Researcher: An isoleucine on a loop beside several strands marks this site on the Inhibitor I9 domain-containing protein from Leotiomycetes. The binder is a nanobody, and numbering is sequential along each chain.

The target sequence: MPEFIVAVKSGLSEEEYSKAQTHAKEKGGRIVSAFDRTGIMPGFVVDFPADSVSTLESGPHVESVEPNGEMRKQ

The starting design: QVQLVESGGGLVQPGGSLRLSCAASGFMLGMIAYSWVRQAPGEGFEWVSSITRGGRIRDGDSAKGRFTTSRDDAKNTLYLQMSNLQPEDTGVYYCATLTLLPDGSHTESWGQGTQVTVSS

Structure prediction before any mutation:
Amino acid sequence: MPEFIVAVKSGLSEEEYSKAQTHAKEKGGRIVSAFDRTGIMPGFVVDFPADSVSTLESGPHVESVEPNGEMRKQ
Amino acid sequence: QVQLVESGGGLVQPGGSLRLSCAASGFMLGMIAYSWVRQAPGEGFEWVSSITRGGRIRDGDSAKGRFTTSRDDAKNTLYLQMSNLQPEDTGVYYCATLTLLPDGSHTESWGQGTQVTVSS
Repeated sequence: MPEFIVAVKSGLSEEEYSKAQTHAKEKGGRIVSAFDRTGIMPGFVVDFPADSVSTLESGPHVESVEPNGEMRKQ
Repeated sequence: QVQLVESGGGLVQPGGSLRLSCAASGFMLGMIAYSWVRQAPGEGFEWVSSITRGGRIRDGDSAKGRFTTSRDDAKNTLYLQMSNLQPEDTGVYYCATLTLLPDGSHTESWGQGTQVTVSS
């Protein structure tokens, strides 16, 4: 299952930040890594079906979704 | 790991311009974003802007309308073009990267910073 990098809005509360991740999990994703809410790029990496990227894009507080592509080694 | 070196800082008068550079070297696989962050004297860190590996730029409030973030992938260099600088922009400007490691964890790498001073 491919990985996607999900960037979320800065300035979110912990609760809002968690909602973005929970939405991805409830839609069948697996969180690979979650970045610091107050760090240099708030967001997370999630394993998710490639044909369902629009579901990630529509998640709460999501600003962008990009494939991790060839950046990850097997 | 990634090593980052900022340059291009200096003393400018209000209204002036500077272009900061951040040269990245070392192991670049897994890097997913660059950011510019600044720290004014006696203040905490303020996020300025980010550019993802895919090229999407996100600007903080302080950057909108005045600063332009860009990247030259052939040179592994991030730029911050700053214009109409004001005394409030004084501070140390850092480049940082976010890297996804093979074990699923992540790490940040930061440069040493370059001083920008805006004063008459």

Modeller: The structures and binding effects here are all predicted rather than measured. That isoleucine is the target's Ile40, and the binder's Ser35, Ala96, Leu98, Glu108 and Trp110 start out gathered around it.

Researcher: How does His106Asn, in CDR3, fare?

Modeller: It outperforms the start in silico and is kept. Like histidine, asparagine hydrogen-bonds to the target's Ser33 and rests against Phe35, but it adds a bond to the backbone of Ala34. Its compact amide probably suits that strand better.

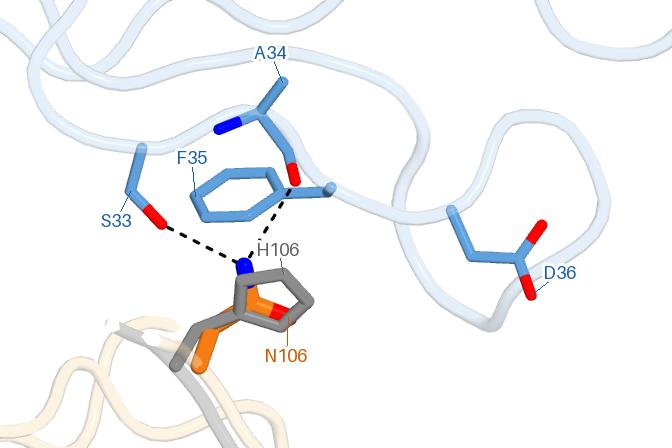
His106Asn beside the target's Ser33, Ala34 and Phe35, with the old side chain gray, the new one orange and target residues blue. Only one of the repeated predictions is pictured each time, with dashes for its possible hydrogen bonds; the text counts only contacts that most of the models share.

Researcher: What about Leu29Ser and Met31Ile in CDR1, with Gly54Arg and Arg58Phe in CDR2?

Modeller: The set ranks higher and becomes the best design so far. Binder positions 29 and 31 make no lasting contact either way. Arg54 lies against the target's Glu66 and bonds to it through its own backbone, where glycine only grazed it. Phe58 gives up a salt bridge to the target's Glu63 and a bond to Val8's backbone, resting instead on Ala7, Glu63 and Ser64. Closer packing may repay those losses, though no substitution is isolated.

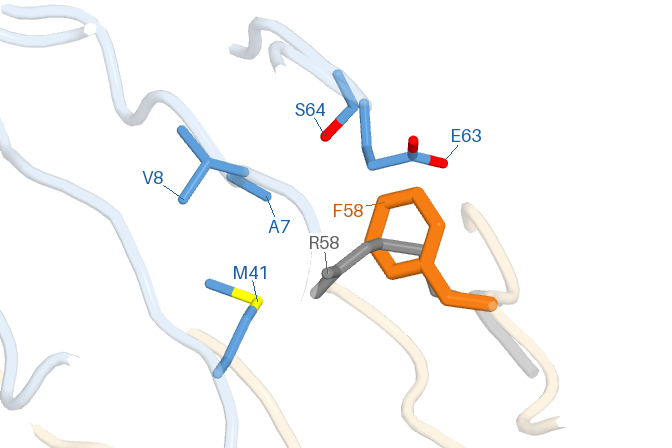
Arg58Phe near the target's Ala7, Val8, Glu63 and Ser64.

Researcher: And Ile32Val, Ser35Pro, Leu98Met and Leu100Lys, across CDR1 and CDR3?

Modeller: They underperform badly in silico, with no reliable docked structure. The original residues cover the target's Ile5, Phe35, Ile40, Met41 and Val45. Burying a lysine there, or losing serine's bond to the Ile40 backbone, could be costly, but the cause is unresolved.

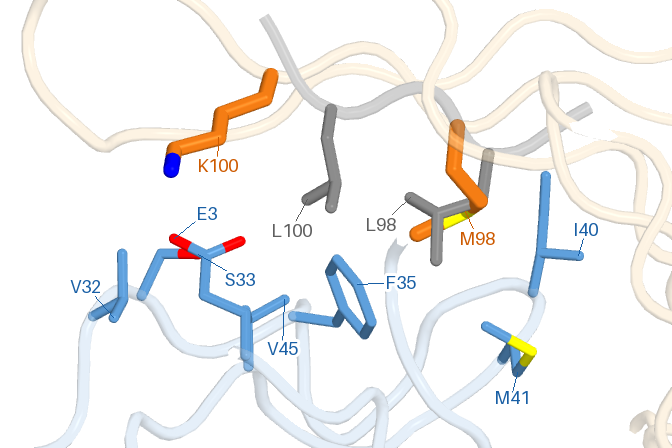
Leu100Lys and Leu98Met by the target's Phe35, Ile40, Met41 and Val45.

Researcher: What does Ile32Ser with Arg56Thr do?

Modeller: It ranks far lower, and its placement is uncertain. The binder's Ile32 nestles against the target's Ile5 and Phe35, while Arg56 bonds to the backbone of Glu63. A small polar serine probably covers that greasy patch poorly, although threonine's shorter reach may also matter.

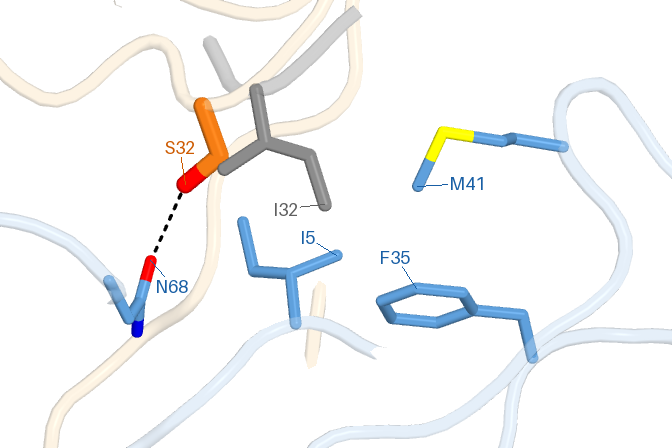
Ile32Ser near the target's Ile5 and Phe35.

Researcher: How about Ser35Arg, Ser50Gln, Phe58Leu and Gly104Ser, spanning all three CDRs?

Modeller: This trial ranks lower. Arg35 keeps the bond to the target's Ile40 backbone and gains a salt bridge to Glu63, and Ser104 adds contact with the target's Val32. But Gln50 loses its own bond to Ile40, Leu58 merely brushes the target's Ser64, and the binder's Thr52 and Arg54 lose contacts with Glu66. The gains apparently cannot offset a looser CDR2.

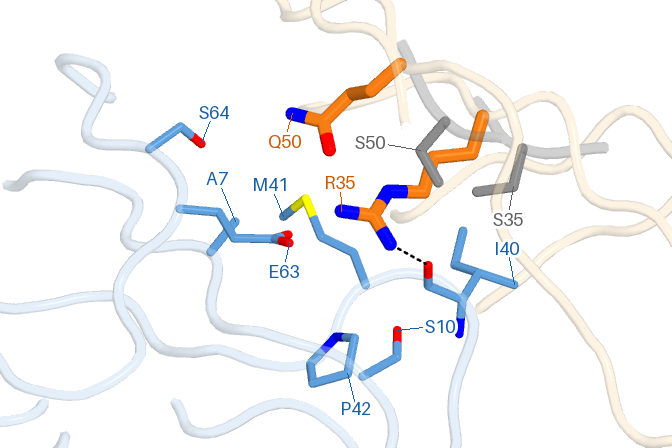
Ser35Arg and Ser50Gln around the target's Ile40, Met41 and Glu63.

Researcher: What happens with Ala96Asp and Asn106Met in CDR3?

Modeller: The pair ranks far lower and yields no dependable complex. Aspartate replaces an alanine touching the target's hydrophobic Ile40, and methionine cannot reproduce asparagine's bonds to the target's Ser33 and Ala34.

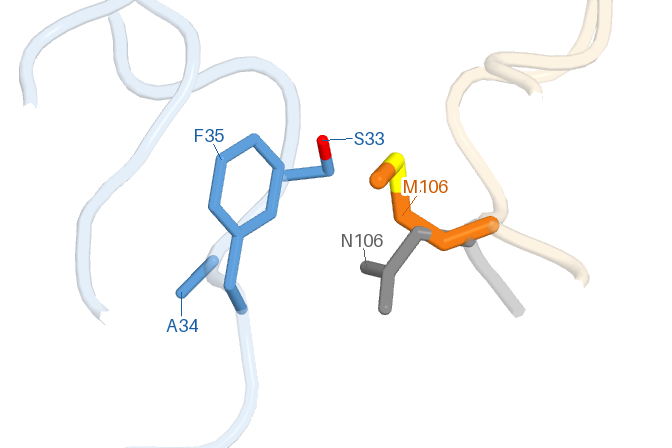
Asn106Met beside the target's Ser33, Ala34 and Phe35.

Researcher: And Ala96Asp with Asn106Ala?

Modeller: It also underperforms heavily in silico, without a trustworthy pose. Both trials put a charge beside the target's Ile40 and remove the binder's amide at 106, so either could be responsible.

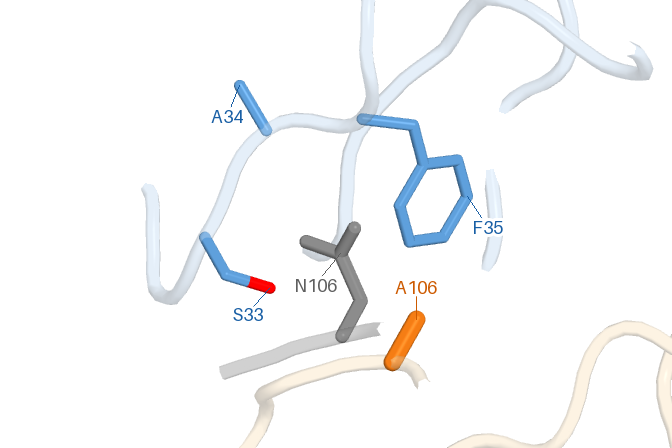
Asn106Ala beside the target's Ser33, Ala34 and Phe35.

Researcher: What comes of Arg53Ser in CDR2 and Gly104Trp in CDR3?

Modeller: The ranking hardly moves, so neither is kept. Ser53 drops arginine's bond to the target's Asn68 backbone. Trp104 preserves glycine's backbone bond to the target's Ser33 and spreads over Glu3, Val32 and Val45. There is room for bulk, though gain and loss may cancel.

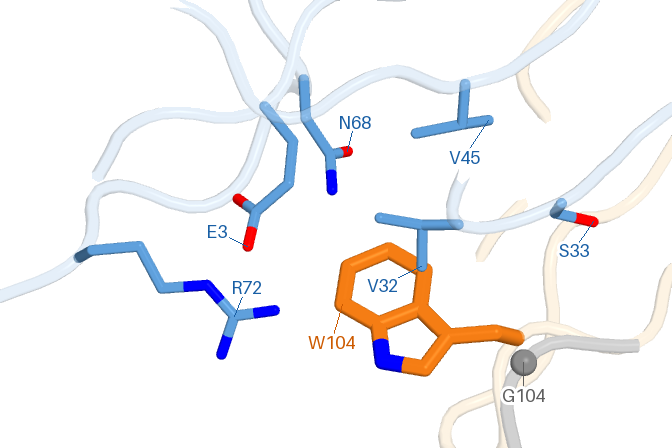
Gly104Trp near the target's Glu3, Val32, Ser33 and Val45.

Researcher: How do Tyr34Met in CDR1 and Leu101Tyr in CDR3 compare?

Modeller: They outperform the best design so far in silico, and both carry forward. Neither position holds a steady target contact before or after. Elsewhere, the binder's Arg53 gains a salt bridge to the target's Glu70, and Asn106 loses its bond to Ser33. The contacts offer no clear explanation.

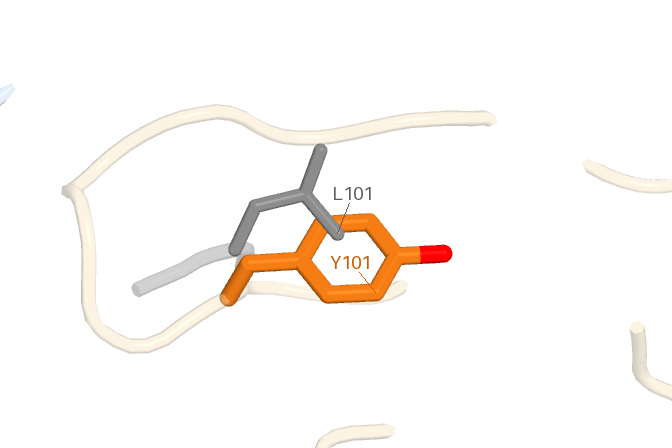
Leu101Tyr, with no target residue close enough to draw.

Researcher: What about Ser35His alone, in CDR1?

Modeller: It ranks far lower. Serine sits against the target's Ile40, and histidine reaches Met41 too. However, the binder's Ser50 loses its bond to the Ile40 backbone, and Trp47 and Arg53 lose the target's Ser10 and Glu70. The ring probably crowds a tight spot.

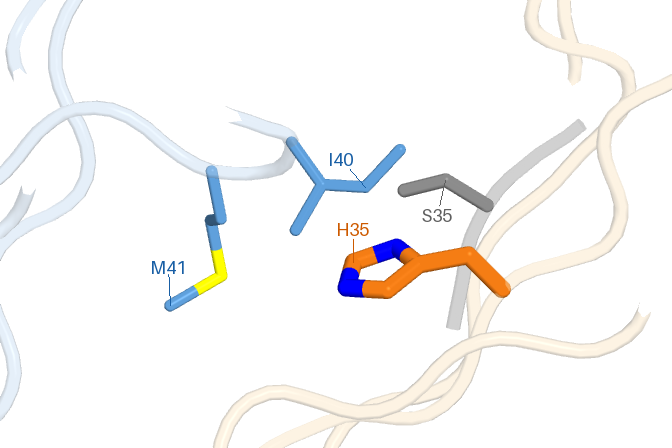
Ser35His against the target's Ile40 and Met41.

Researcher: And Met28Thr with Gly30Leu, also in CDR1?

Modeller: They rank about level and are set aside. Binder position 28 stays clear of the target, while Leu30 loses glycine's faint touch on the target's Glu70. Arg53's salt bridge there disappears at little apparent cost.

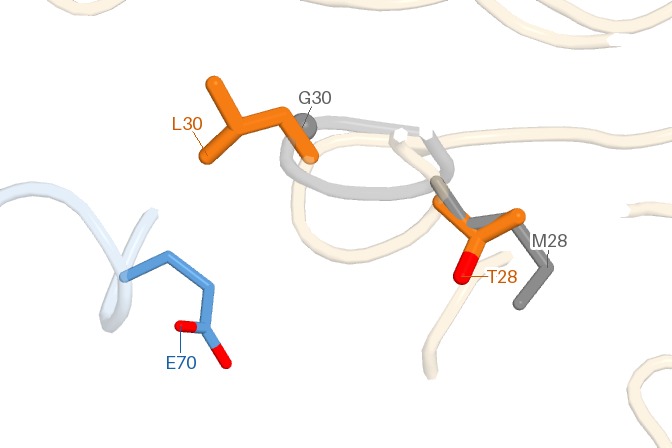
Gly30Leu and Met28Thr, with the target's Glu70.

Researcher: What follows from Ser50Val in CDR2, with Ala96Ser, Leu100Arg and Gly104Gln in CDR3?

Modeller: They underperform by a wide margin in silico. The binder shifts, and Arg100 trades the target's Val45 for contacts including a salt bridge to Glu3. Val50 touches the target's Ile40 and Met41 but cannot make serine's hydrogen bond, while Ser96 and Gln104 lose steady contact. A new charge pair seems poor compensation for disturbing the fit around Ile40.

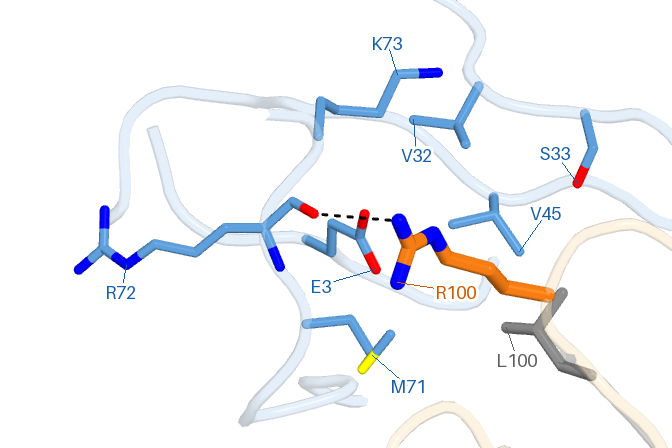
Leu100Arg near the target's Glu3, Ser33, Val45 and Met71.

Researcher: How about Arg56Lys and Ile57Val in CDR2?

Modeller: The ranking is essentially unchanged, and neither is adopted. Lys56 settles on the target's Ser64, which arginine only skims, and binder position 57 stays out of the interface. Both swaps preserve the chemistry, which may explain the tolerance.

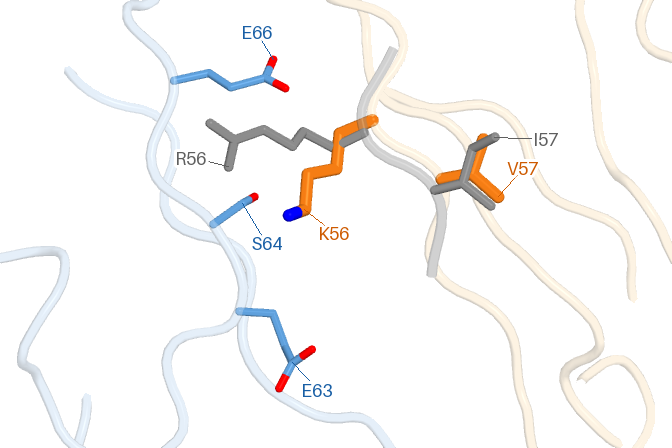
Arg56Lys and Ile57Val, with the target's Glu63, Ser64 and Glu66.

Researcher: And Ser29Gly, Ser35Gln, Thr52Ser and Arg53Ile, across CDR1 and CDR2?

Modeller: That combination ranks far lower. The pose moves, and although Gln35 bonds to the target's Ile40 backbone, Ser50 stops doing so. Ser52 still bonds to the target's Glu66 but loses threonine's packing, Ile53 exchanges the Glu70 salt bridge for contact with Met71, and Gly29 loses a slight touch on Glu70. Crowding at binder position 35 is plausible but unproven.

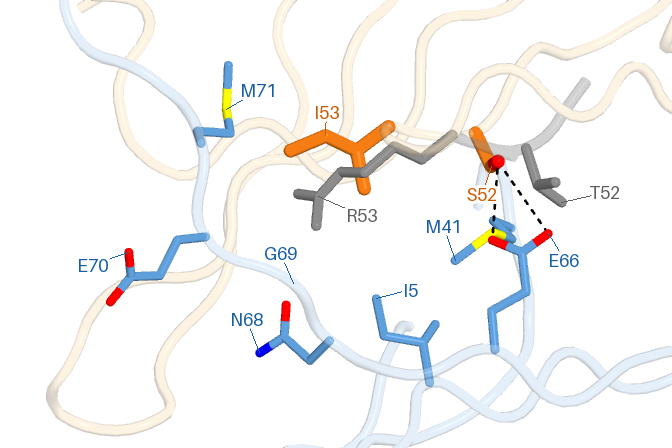
Arg53Ile and Thr52Ser near the target's Glu66, Glu70 and Met71.

Researcher: What do Ala33Val in CDR1 and Gly104Leu in CDR3 do?

Modeller: They rank much the same and are not kept. The binder's Val33 touches the target's Ile40 as well as Met41. Leu104 retains the backbone bond to the target's Ser33 and adds Glu3 and Val32. Losses elsewhere, including Ser50's bond to Ile40, may offset that packing.

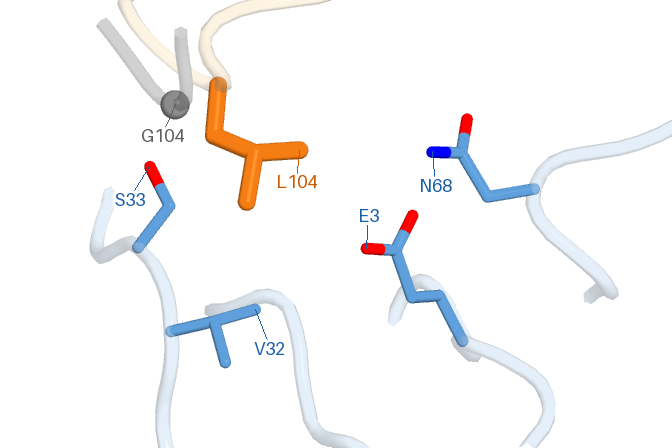
Gly104Leu near the target's Glu3, Val32 and Ser33.

Researcher: And Met28Thr by itself?

Modeller: There is no real change in rank, so methionine stays. Neither residue engages the target. The binder's Trp47 and Arg53 lose their contacts with the target's Ser10 and Glu70 even here, suggesting these are dispensable.

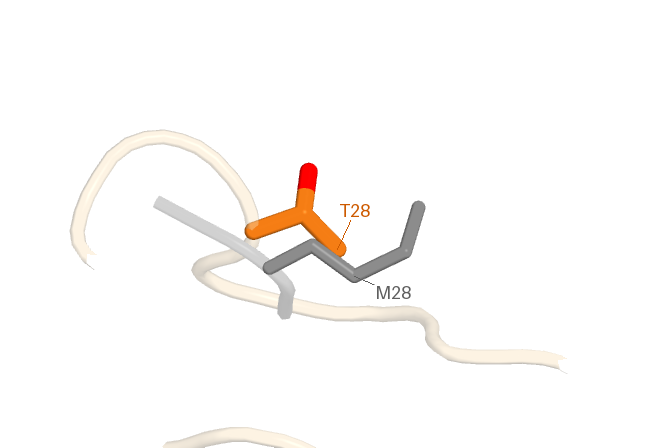
Met28Thr, with no target residue near enough to show.

Researcher: How do Ser50Asp and Phe58Asp fare in CDR2?

Modeller: They underperform in silico. Asp50 loses serine's bond to the target's Ile40 backbone, and Asp58 abandons the ring's contacts with Ala7, Glu63 and Ser64. The target's nearby Glu63 and Glu66 may also repel the added negative charge.

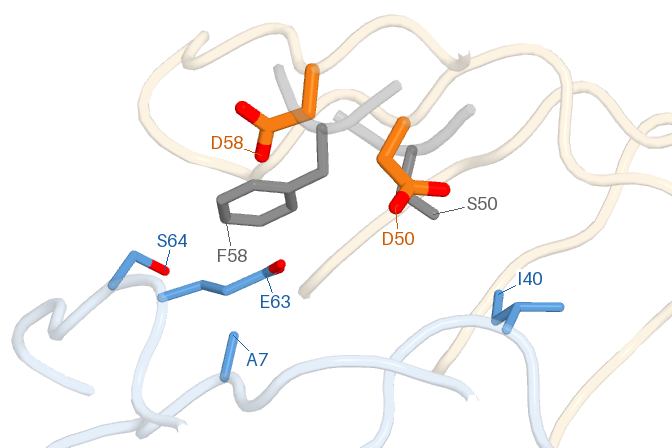
Phe58Asp and Ser50Asp near the target's Ala7, Ile40, Glu63 and Ser64.

Researcher: What about Ser35Val in CDR1 with Leu98Met in CDR3?

Modeller: The pair ranks lower. Val35 still touches the target's Ile40, and Met98 covers Phe35, Ile40 and Met41 as leucine does. Yet the binder's Ser50 and Asn106 lose their bonds to the target's backbone, so altered shape may be nudging these neighbours out of line.

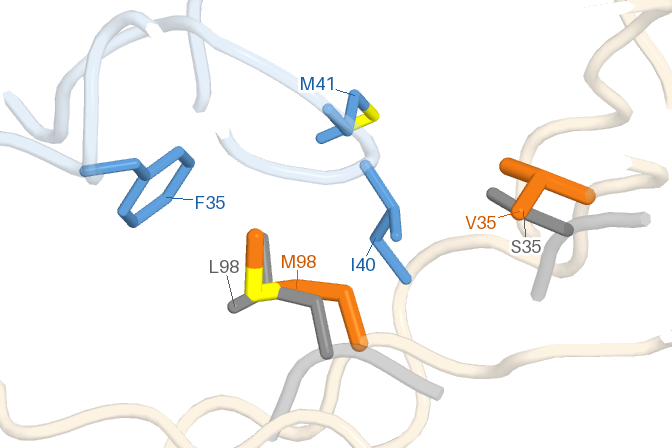
Leu98Met and Ser35Val around the target's Phe35, Ile40 and Met41.

Researcher: And Gly30Leu in CDR1 with Thr99Leu in CDR3?

Modeller: This trial ranks higher, and both are kept. Neither leucine makes steady target contact. The binder's Asn106 regains its bond to the target's Ser33, but that also happens in lower-ranked variants, so contacts do not explain the gain. Gly30Leu made little difference alongside Met28Thr, which hints at Thr99Leu without isolating it.

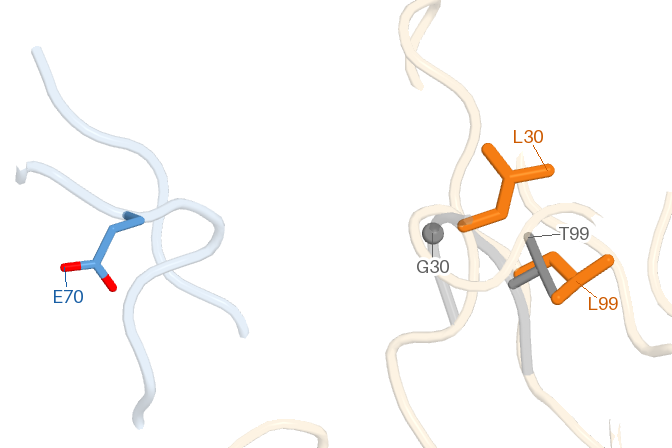
Gly30Leu and Thr99Leu, with the target's Glu70.

Researcher: Which design is best overall?

Modeller: That last one, which ranks far higher than the start and has a confidently predicted interface. It carries Leu29Ser, Gly30Leu, Met31Ile, Tyr34Met, Gly54Arg, Arg58Phe, Thr99Leu, Leu101Tyr and His106Asn.

Its sequence: QVQLVESGGGLVQPGGSLRLSCAASGFMSLIIAMSWVRQAPGEGFEWVSSITRRGRIFDGDSAKGRFTTSRDDAKNTLYLQMSNLQPEDTGVYYCATLLLYPDGSNTESWGQGTQVTVSS

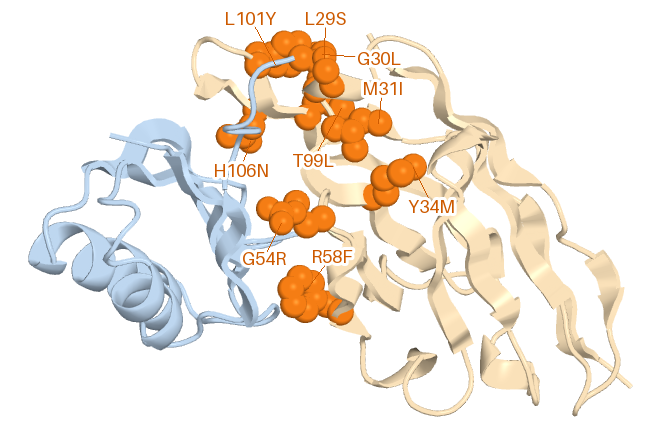
The final complex, with the target pale blue, the binder pale orange and side chains that differ from the start as orange spheres.

Researcher: What does this target want from a binder?

Modeller: The predictions favor hydrophobic cover for the target's Ile5, Phe35, Ile40, Met41 and Val45, supplied by the binder's Ile32, Ala33, Ala96, Leu98 and Leu100. Beside the Ile40 loop they favor small serines at binder positions 35 and 50, the latter bonding to its backbone. Asn106 suits the target's Ser33 and Ala34, Phe58 suits Ala7 and Glu63, and Thr52 and Arg54 hold Glu66. Binder position 104 can accommodate bulk, with no clear benefit.

They disfavor larger residues at binder position 35, especially histidine. On the weaker evidence of combined substitutions, they also disfavor serine at 32, aspartate at 50, 58 or 96, positive charge at 100, and nonpolar residues at 106. New salt bridges do not rescue a disturbed fit in these predictions.